# Minibinder design against the HicB-like antitoxin

The target is a HicB-like antitoxin domain-containing protein from Eubacteriales.

Target sequence: MKYEFEVYQMQVEDHLFWVARSKILKGCLGQGDTAEDAIKELEINEEEWIDTATVCGIPVPAPTVHSQYAYSGKVSLRFSPFTHEEASNNAKALNISLNQYINDAIVYYNALNKNKSQLQRELFESEGSLHLPGK

Starting binder sequence: DYVEEFIFAELLRLRAEGFEDDQLIIQIRDKDLGPSIIARYRRDTDELEIVFGATFSSPDRRVIWRGKGDSEEELEKAREALRAFLEEVRRR

In silico complex, binder last:
């Protein structure tokens, strides 16, 4: 879960239901028969709500960071000077920011990894890959 | 059922709290329903649209209700349309 949330029970007639409610993604809800189910549904809905918000033109808030394990999307990277120059030049040529270029590159690499699980190790070793948190 | 209750409760809660954007998106996911119920309320037009799908514009999209959300009468019509839709989906 990348965003702060709350979990609560509601009783409707003679049944108890659990609701997980995002405190940051206003209107993003998950529900179920147990607290665990509600949280699991909310976790899935975080990504789906972000897709909806993006299509509808609503700004998506940055994730809240409440512990060392939270993923804010902010990270300090150290590149070789050569890689940094190539990425910077490519971003300029595409008329996007370096941050956007790097994000697109990671998204692309992650998609390759989903489709080539058995070749994963060779790509990892041959590129001097990042050893930062992630898959 | 309770999905409709939670969506409208959240819509009214967020409108009462106030919101900075020109619209609200209420999206609820339930393990037994499958795709989400998504309500989009626009401040400038008071338009309310309720959709069934993975996202608001996904290929599995179905419009449940489209109308105004500026009065209790209009909200009740939307609630009744969602209730009827949920009853239909559960029969499957």
């Amino acid at each position: 879960m990348k965003y702060e949330f709350e979990v609560y029970q509601m009783q409707v007639e003679d049944h108890l239901f659990w609701v997980a409610r995002s405190k940051i993604l206003k209107g993003c809800l998950g529900q179920g028969d147990t607290a665990e189910d509600a949280i699991k549904e909310l976790e899935i809905n975080e990504e789906e709500w972000i897709d909806t918000a993006t299509v509808c033109g609503i700004p998506v808030p940055a994730p809240t960071v409440h512990s060392q394990y939270a993923y804010s999307g902010k990270v300090s990277l150290r590149f070789s000077p050569f890689t940094h120059e190539e990425a910077s030049n490519n971003a300029k040529a595409l008329n996007i920011s370096l941050n956007q270029y790097i994000n697109d590159a990671i998204v692309y690499y992650n998609a390759l990894n989903k489709n080539k699980s058995q070749l994963q190790r060779e790509l990892f070793e041959s590129e001097g890959s990042l050893h930062l948190p992630g898959k | 059922d309770y999905v409709e209750e939670f969506i409208f409760a959240e819509l009214l809660r967020l409108r009462a709290e106030g919101f900075e954007d020109d619209q609200l998106i209420i999206q609820i996911r339930d393990k037994d329903l499958g795709p989400s119920i998504i309500a989009r309320y626009r401040r400038d037009t008071d338009e309310l649209e309720i959709v069934f799908g993975a996202t608001f514009s996904s290929p599995d999209r179905r419009v449940i209700w489209r109308g105004k959300g500026d009065s209790e009468e209009e909200l009740e019509k939307a609630r009744e349309a969602l209730r009827a839709f949920l009853e239909e989906v559960r029969r499957r």

All structures and binding outcomes here are computer predictions rather than measurements.

Round 1. The replacements are Q to H at position 23 and I to T at position 28, both in the binder's first strand. Q23 hydrogen-bonds to the backbone of target C56, and I28 lies against target L29 and Q31. Predicted affinity decreases, so the parent sequence stays. H23 loses the hydrogen bond, while T28 forms one to target Q31 but offers less nonpolar surface. Either loss could be responsible.

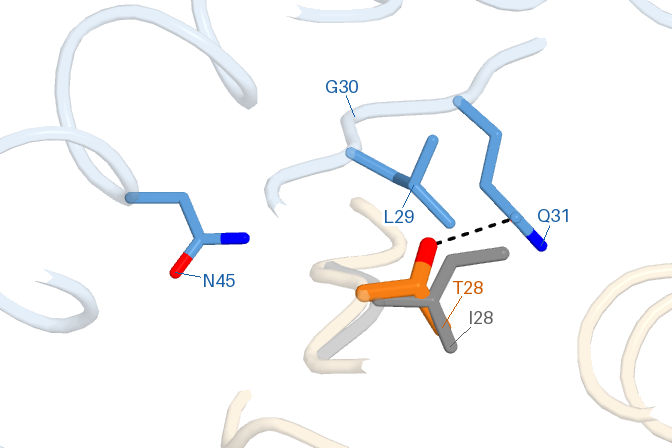
I to T at position 28 near target L29, Q31 and N45, with the old binder overlaid on the new pose (old side chain gray, new orange, target blue). The close-ups each come from a single predicted structure, whose polar contacts are dashed; the text counts only contacts that most of the models share.

Round 2. R to K at position 43 alters a binder loop residue with no lasting target contact. Predicted affinity is essentially unchanged, and the replacement is dropped. K43 also stays clear of the target and keeps the positive charge.

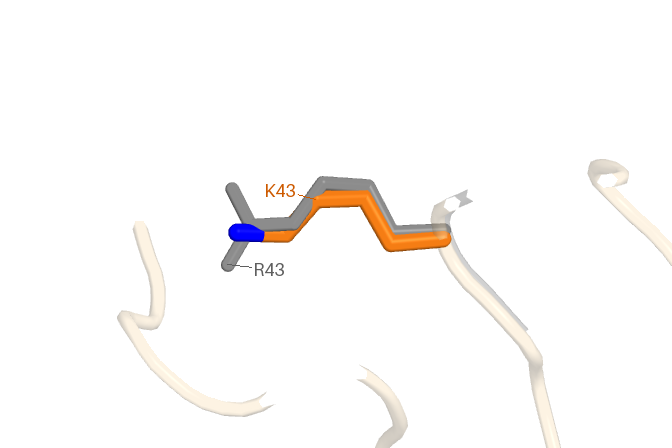
R to K at position 43, with the old binder overlaid on the new pose and no target residue close enough to draw.

Round 3. D to S at position 1, at the binder's N-terminus, comes with F to Y at position 52, in its third strand. Neither original residue engages the target. The variant is predicted to bind better and becomes the parent sequence. The new residues also sit off the interface, so contacts do not explain the gain.

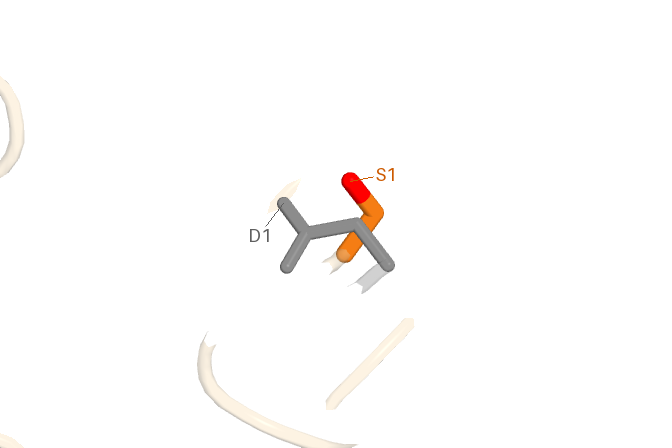
D to S at position 1, with no target residue close enough to draw.

Round 4. Next come E to M at position 5, where the binder's first helix meets target V12, and P to E at position 59, in a loop off the interface. The calculation favors the pair, and both are carried forward. M5 still touches V12, and E59 makes no contact. A nonpolar side chain plausibly suits valine better than a carboxylate does, though neither replacement is tested alone.

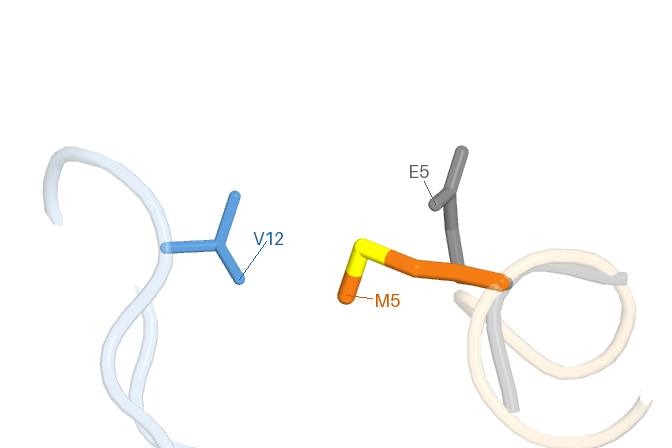
E to M at position 5 beside target V12.

Round 5. This round makes E to D at position 10, in the first helix, and R to D at position 40, in the second strand. E10 lies against target L29 and R21, forming a salt bridge with the latter, and R40 touches target C56. Predicted affinity decreases sharply, and both are discarded. D10 keeps the salt bridge but loses the packing, and D40 no longer reaches C56. Binder Q23 and I25 lose contacts with C56 too. Both aspartates may simply be too short.

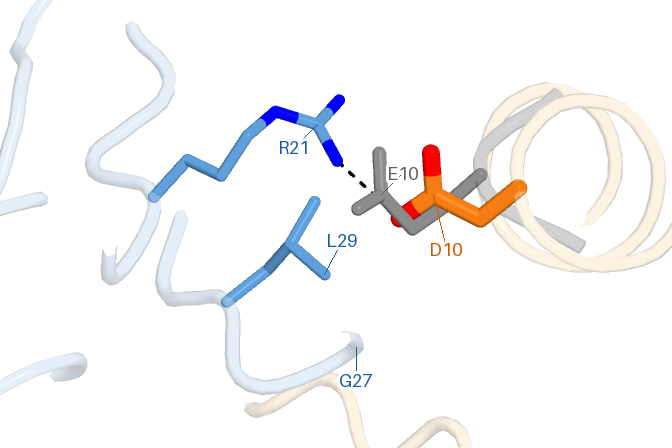
E to D at position 10 with target R21, G27 and L29.

Round 6. The same sites receive E to P at position 10 and R to Y at position 40, replacing the residues that meet target R21 and L29, and target C56, respectively. The design is predicted to bind worse and is set aside. Y40 preserves the C56 contact, but P10 loses touch with the target. Proline also tends to disrupt helices, making it the likelier, though unproven, cause.

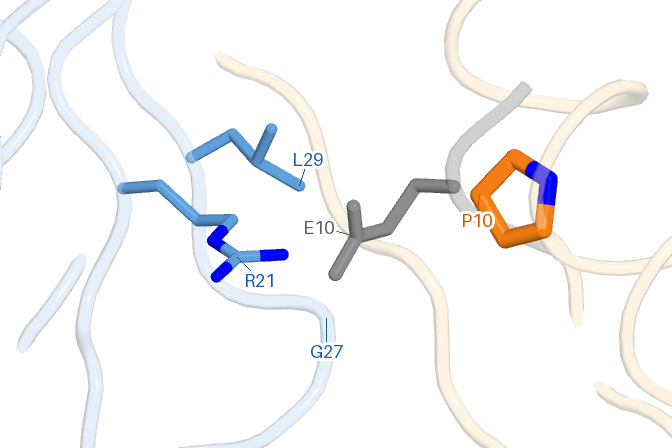
E to P at position 10 with target R21, G27 and L29.

Round 7. E to Y at position 10 is tried alone, removing the carboxylate that pairs with target R21. Predicted affinity holds level, and the parent sequence keeps E10. Y10 lies against target R21 and L29 without a salt bridge. Reaching across both residues may therefore matter more than carrying a negative charge.

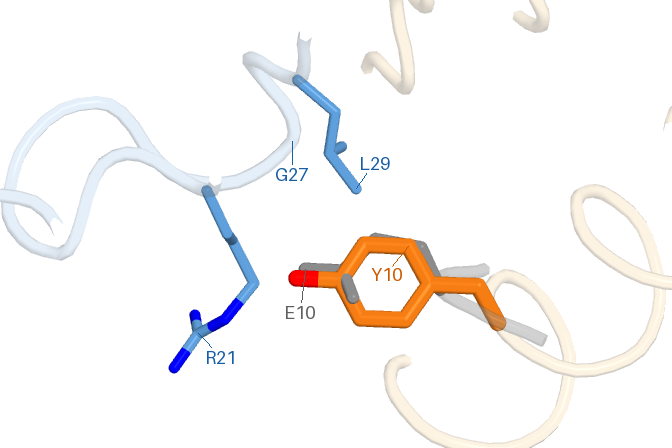
E to Y at position 10 with target R21, G27 and L29.

Round 8. F to V at position 6 changes a first-helix residue that rests on target M10, F17, V19 and Q31. Predicted affinity increases, and V6 enters the parent sequence. Valine gives up Q31 but keeps the nonpolar partners, and a backbone hydrogen bond from binder I25 to target W49, lost in round 4, returns. The smaller side chain may let the helix settle more comfortably on this hydrophobic patch.

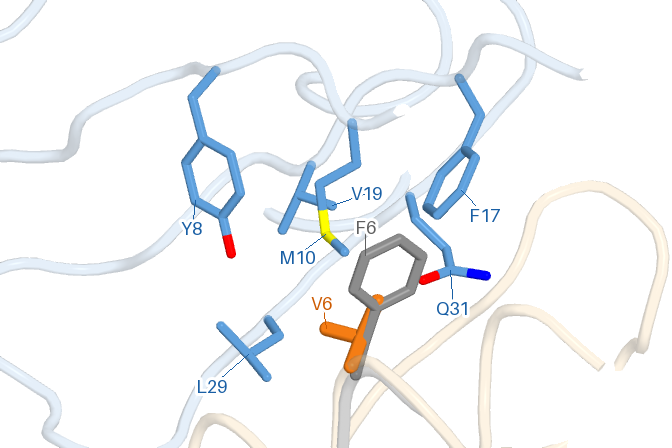
F to V at position 6 among target M10, F17, V19 and Q31.

Round 9. The replacement is I to L at position 25, in the first strand. I25 nestles against target T52, C56 and I58, and its backbone hydrogen-bonds to target W49. The calculation shows no clear preference, so I25 stays. L25 keeps that bond and trades C56 for side-chain contact with target W49 and A53, apparently an even exchange.

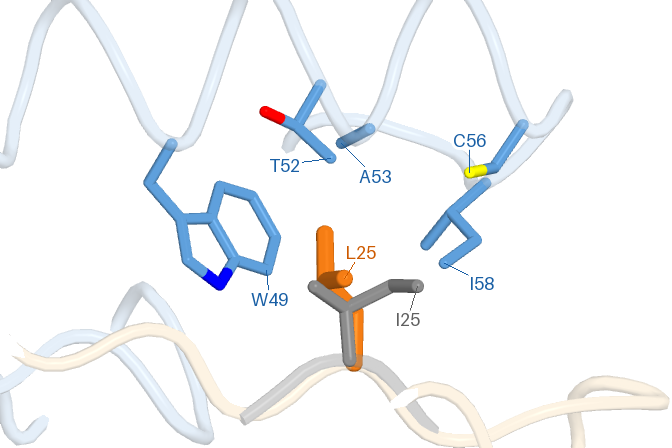
I to L at position 25 among target W49, T52, A53, C56 and I58.

Round 10. One binder loop takes T to G at position 55 and S to N at position 57. T55 touches target E48, and S57 touches target V55. Predicted binding is much the same, and neither is kept. G55 loses its contact and N57 only grazes V55, while binder S36 gains a hydrogen bond to E48. The loop's lost contacts seem minor or easily offset.

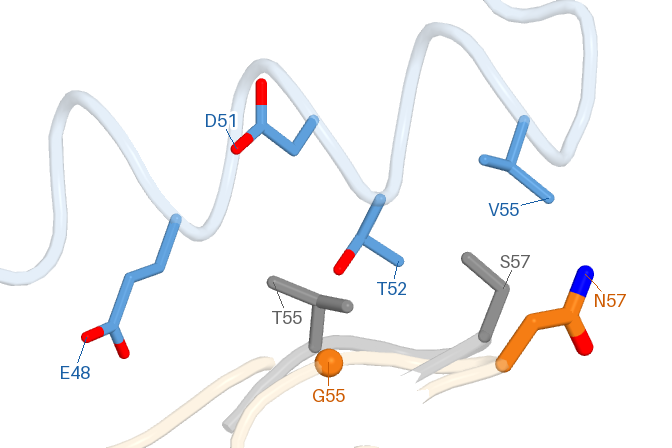
T to G at position 55 and S to N at position 57 near target E48, D51, T52 and V55.

Round 11. Y to R at position 2 is combined with I to S at position 26. Y2, in the first helix, covers target V12, H15 and F17, while I26, in the first strand, lies over target G27. The calculation strongly disfavors the pair, leaving the parent sequence in place. R2 keeps F17 and gains a hydrogen bond to target Q31 and a salt bridge to target D33, but leaves V12 and H15. S26 hardly reaches the target, and binder V6 slips off target M10 and V19. The new polar bonds probably cannot repay the lost hydrophobic packing.

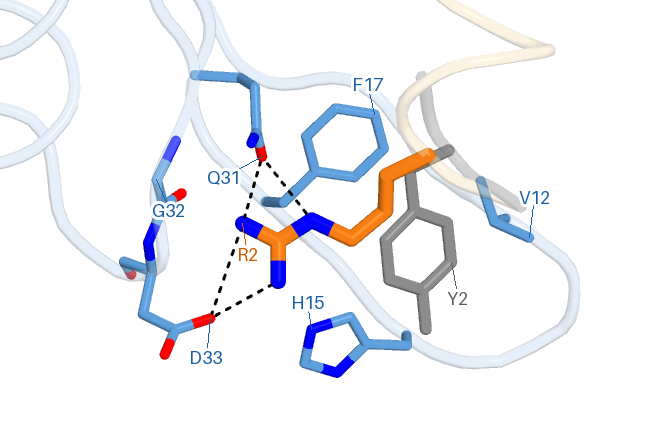
Y to R at position 2 with target V12, H15, F17, Q31 and D33.

Round 12. The first strand receives I to F at position 28 and D to A at position 30. I28 touches target L29 and Q31, and D30 hydrogen-bonds to that same Q31. The variant is predicted to bind far worse and is discarded. No reliable bound arrangement emerges, so new contacts cannot be read. The ring may crowd the paired strands, and alanine cannot make the side-chain hydrogen bond.

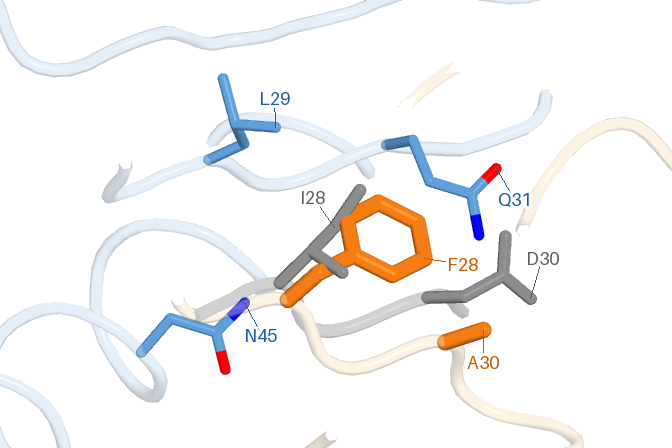
I to F at position 28 and D to A at position 30 near target L29, Q31 and N45.

Round 13. This round makes Q to Y at position 27 and D to Y at position 30. Q27 pairs through its backbone with target G27 and L29, hydrogen-bonds to target N45 and T52, and touches target W49. D30 hydrogen-bonds to target Q31. Predicted affinity decreases, and the parent sequence stands. Y27 keeps the backbone pairing and leans on target N45 and E48, and Y30 touches Q31, but the hydrogen bonds to N45, T52 and Q31 vanish. Compact polar groups seem to fit these sites better than rings.

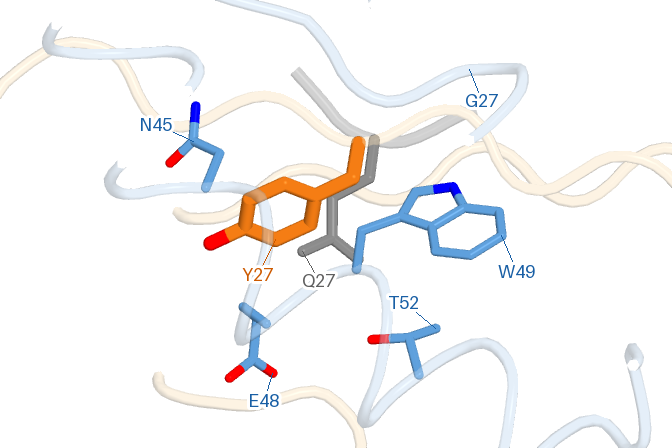
Q to Y at position 27 with target G27, N45, E48, W49 and T52.

Round 14. L to I at position 14 alters a first-helix residue that touches target K26. Predicted affinity barely moves, and L14 is retained. I14 makes the same contact, suggesting that either branched shape can lie along the lysine.

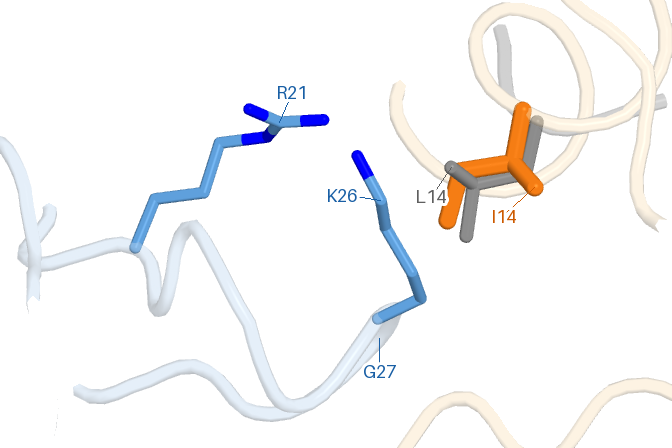
L to I at position 14 near target R21, K26 and G27.

Round 15. I to V at position 25 comes with S to N at position 57. I25 sits against target T52, C56 and I58, and S57 against target V55. The pair is neutral in the calculation and is not adopted. V25 loses T52 but keeps C56, I58 and the backbone bond to target W49, while N57 still meets V55. Together with round 9, this suggests that position 25 tolerates several aliphatic shapes.

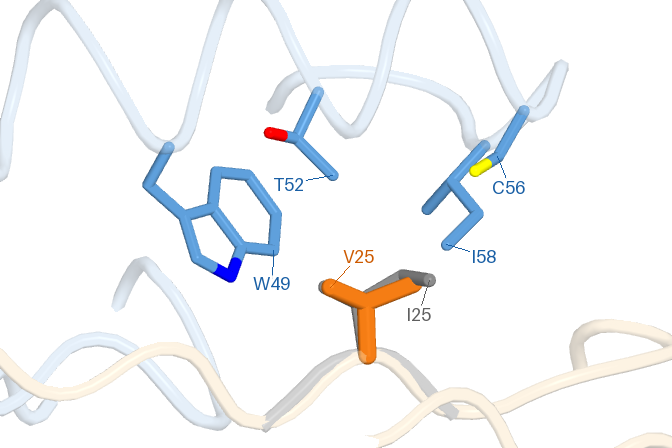
I to V at position 25 among target W49, T52, C56 and I58.

Round 16. The first helix takes V to F at position 6 and E to H at position 10. V6 rests on target M10, F17 and V19, and E10 spans target R21 and L29. Predicted affinity decreases steeply, so both are dropped. F6 touches the same residues as valine, but H10 reaches only L29, and binder R13 and L14 lose target R21 and K26. Undoing round 8 probably accounts for some of the drop, and the helix's lost hold on R21 may add to it.

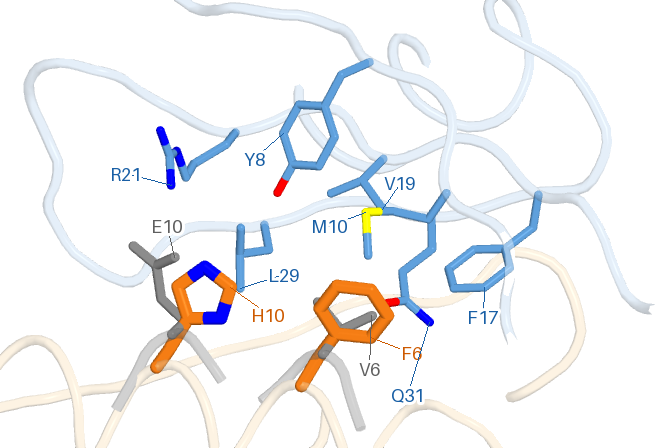
V to F at position 6 and E to H at position 10 with target M10, F17, V19, R21 and L29.

Round 17. The replacements are R to I at position 29, in the first strand, and K to L at position 31, in the following loop. R29 pairs with the backbone of target L29 and Q31 and forms salt bridges with target E41 and E48. K31 bonds to the Q31 backbone and touches target D37. This design is predicted to bind much worse and goes no further. I29 touches target I44 and N45, and L31 meets E41, but their strand pairing and the salt bridges are gone. Binder D30 also ends up near the like-charged E41. Nonpolar residues appear poorly matched to this acidic helix face.

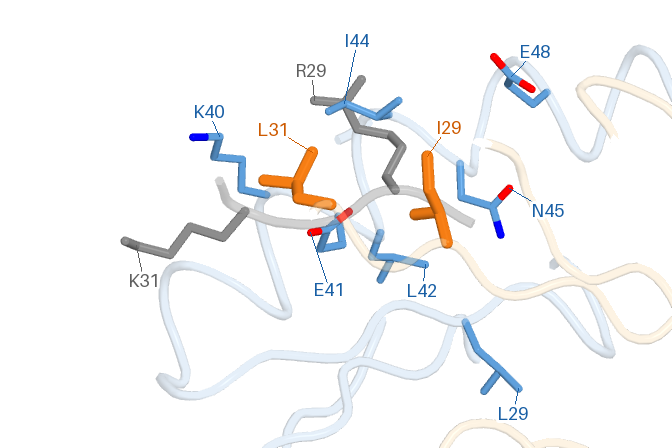
R to I at position 29 and K to L at position 31 with target L29, E41, I44, N45 and E48.

Round 18. I to H at position 26 accompanies I to T at position 28. These first-strand isoleucines cover target G27 and target L29 and Q31, respectively. The pair is heavily disfavored by the calculation, and the parent sequence stays. The model cannot place the binder with confidence. T28 still allowed a defined complex in round 1, so H26, or the loss of both hydrophobic side chains together, may be the greater problem.

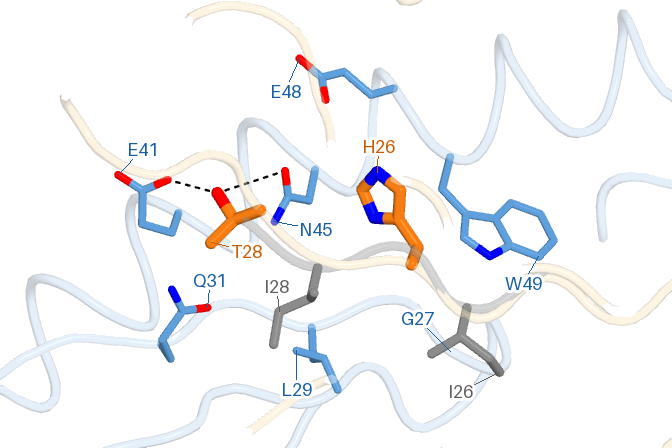
I to H at position 26 and I to T at position 28 near target G27, L29, Q31 and N45.

Round 19. The same residues over target G27, L29 and Q31 undergo I to V at position 26 and I to V at position 28. Predicted affinity stays about the same, and the isoleucines remain. The valines preserve those contacts, probably because they too are nonpolar, β-branched and well suited to a strand.

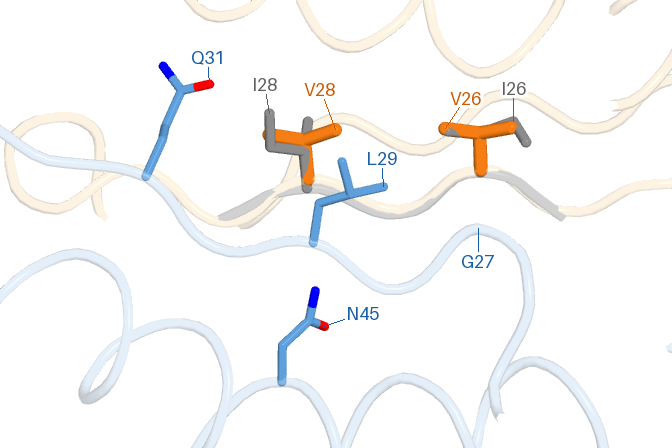
I to V at positions 26 and 28 with target G27, L29, Q31 and N45.

The best design is the parent sequence from round 8, which carries S1, M5, V6, Y52 and E59. It has a confidently modelled interface and is predicted to bind far better than the starting binder.

Final binder sequence: SYVEMVIFAELLRLRAEGFEDDQLIIQIRDKDLGPSIIARYRRDTDELEIVYGATFSSEDRRVIWRGKGDSEEELEKAREALRAFLEEVRRR

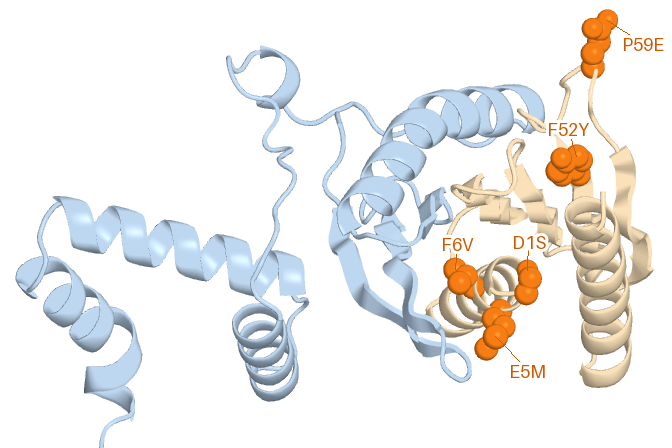
The final complex, with the target pale blue, the binder pale orange and the side chains that differ from the start as orange spheres.

For this target, the predictions favor a binder strand that pairs with the backbone of target G27, L29 and Q31. Along that strand, they favor isoleucine or valine at positions 26 and 28, and an aliphatic residue at position 25 near target I58. The strand's polar contacts come from Q23 to the target C56 backbone, Q27 to target N45 and T52, and D30 to target Q31. Binder R29 and K31 face the acidic target helix bearing D37, E41 and E48, and binder R40 reaches target C56.

On the binder's first helix, the favored design sets Y2, M5 and a small nonpolar residue at position 6 against the patch formed by target M10, V12, F17 and V19. Position 10 does best with a side chain that spans target R21 and L29, whether glutamate or tyrosine.

The calculation disfavors phenylalanine at position 6. It also disfavors variants with polar residues at 26 or 28, rings at 23, 27, 28 or 30, nonpolar residues at 29 and 31, arginine at 2, aspartate at 40, or aspartate, proline or histidine at 10. These come from paired replacements, so the share of each residue remains uncertain.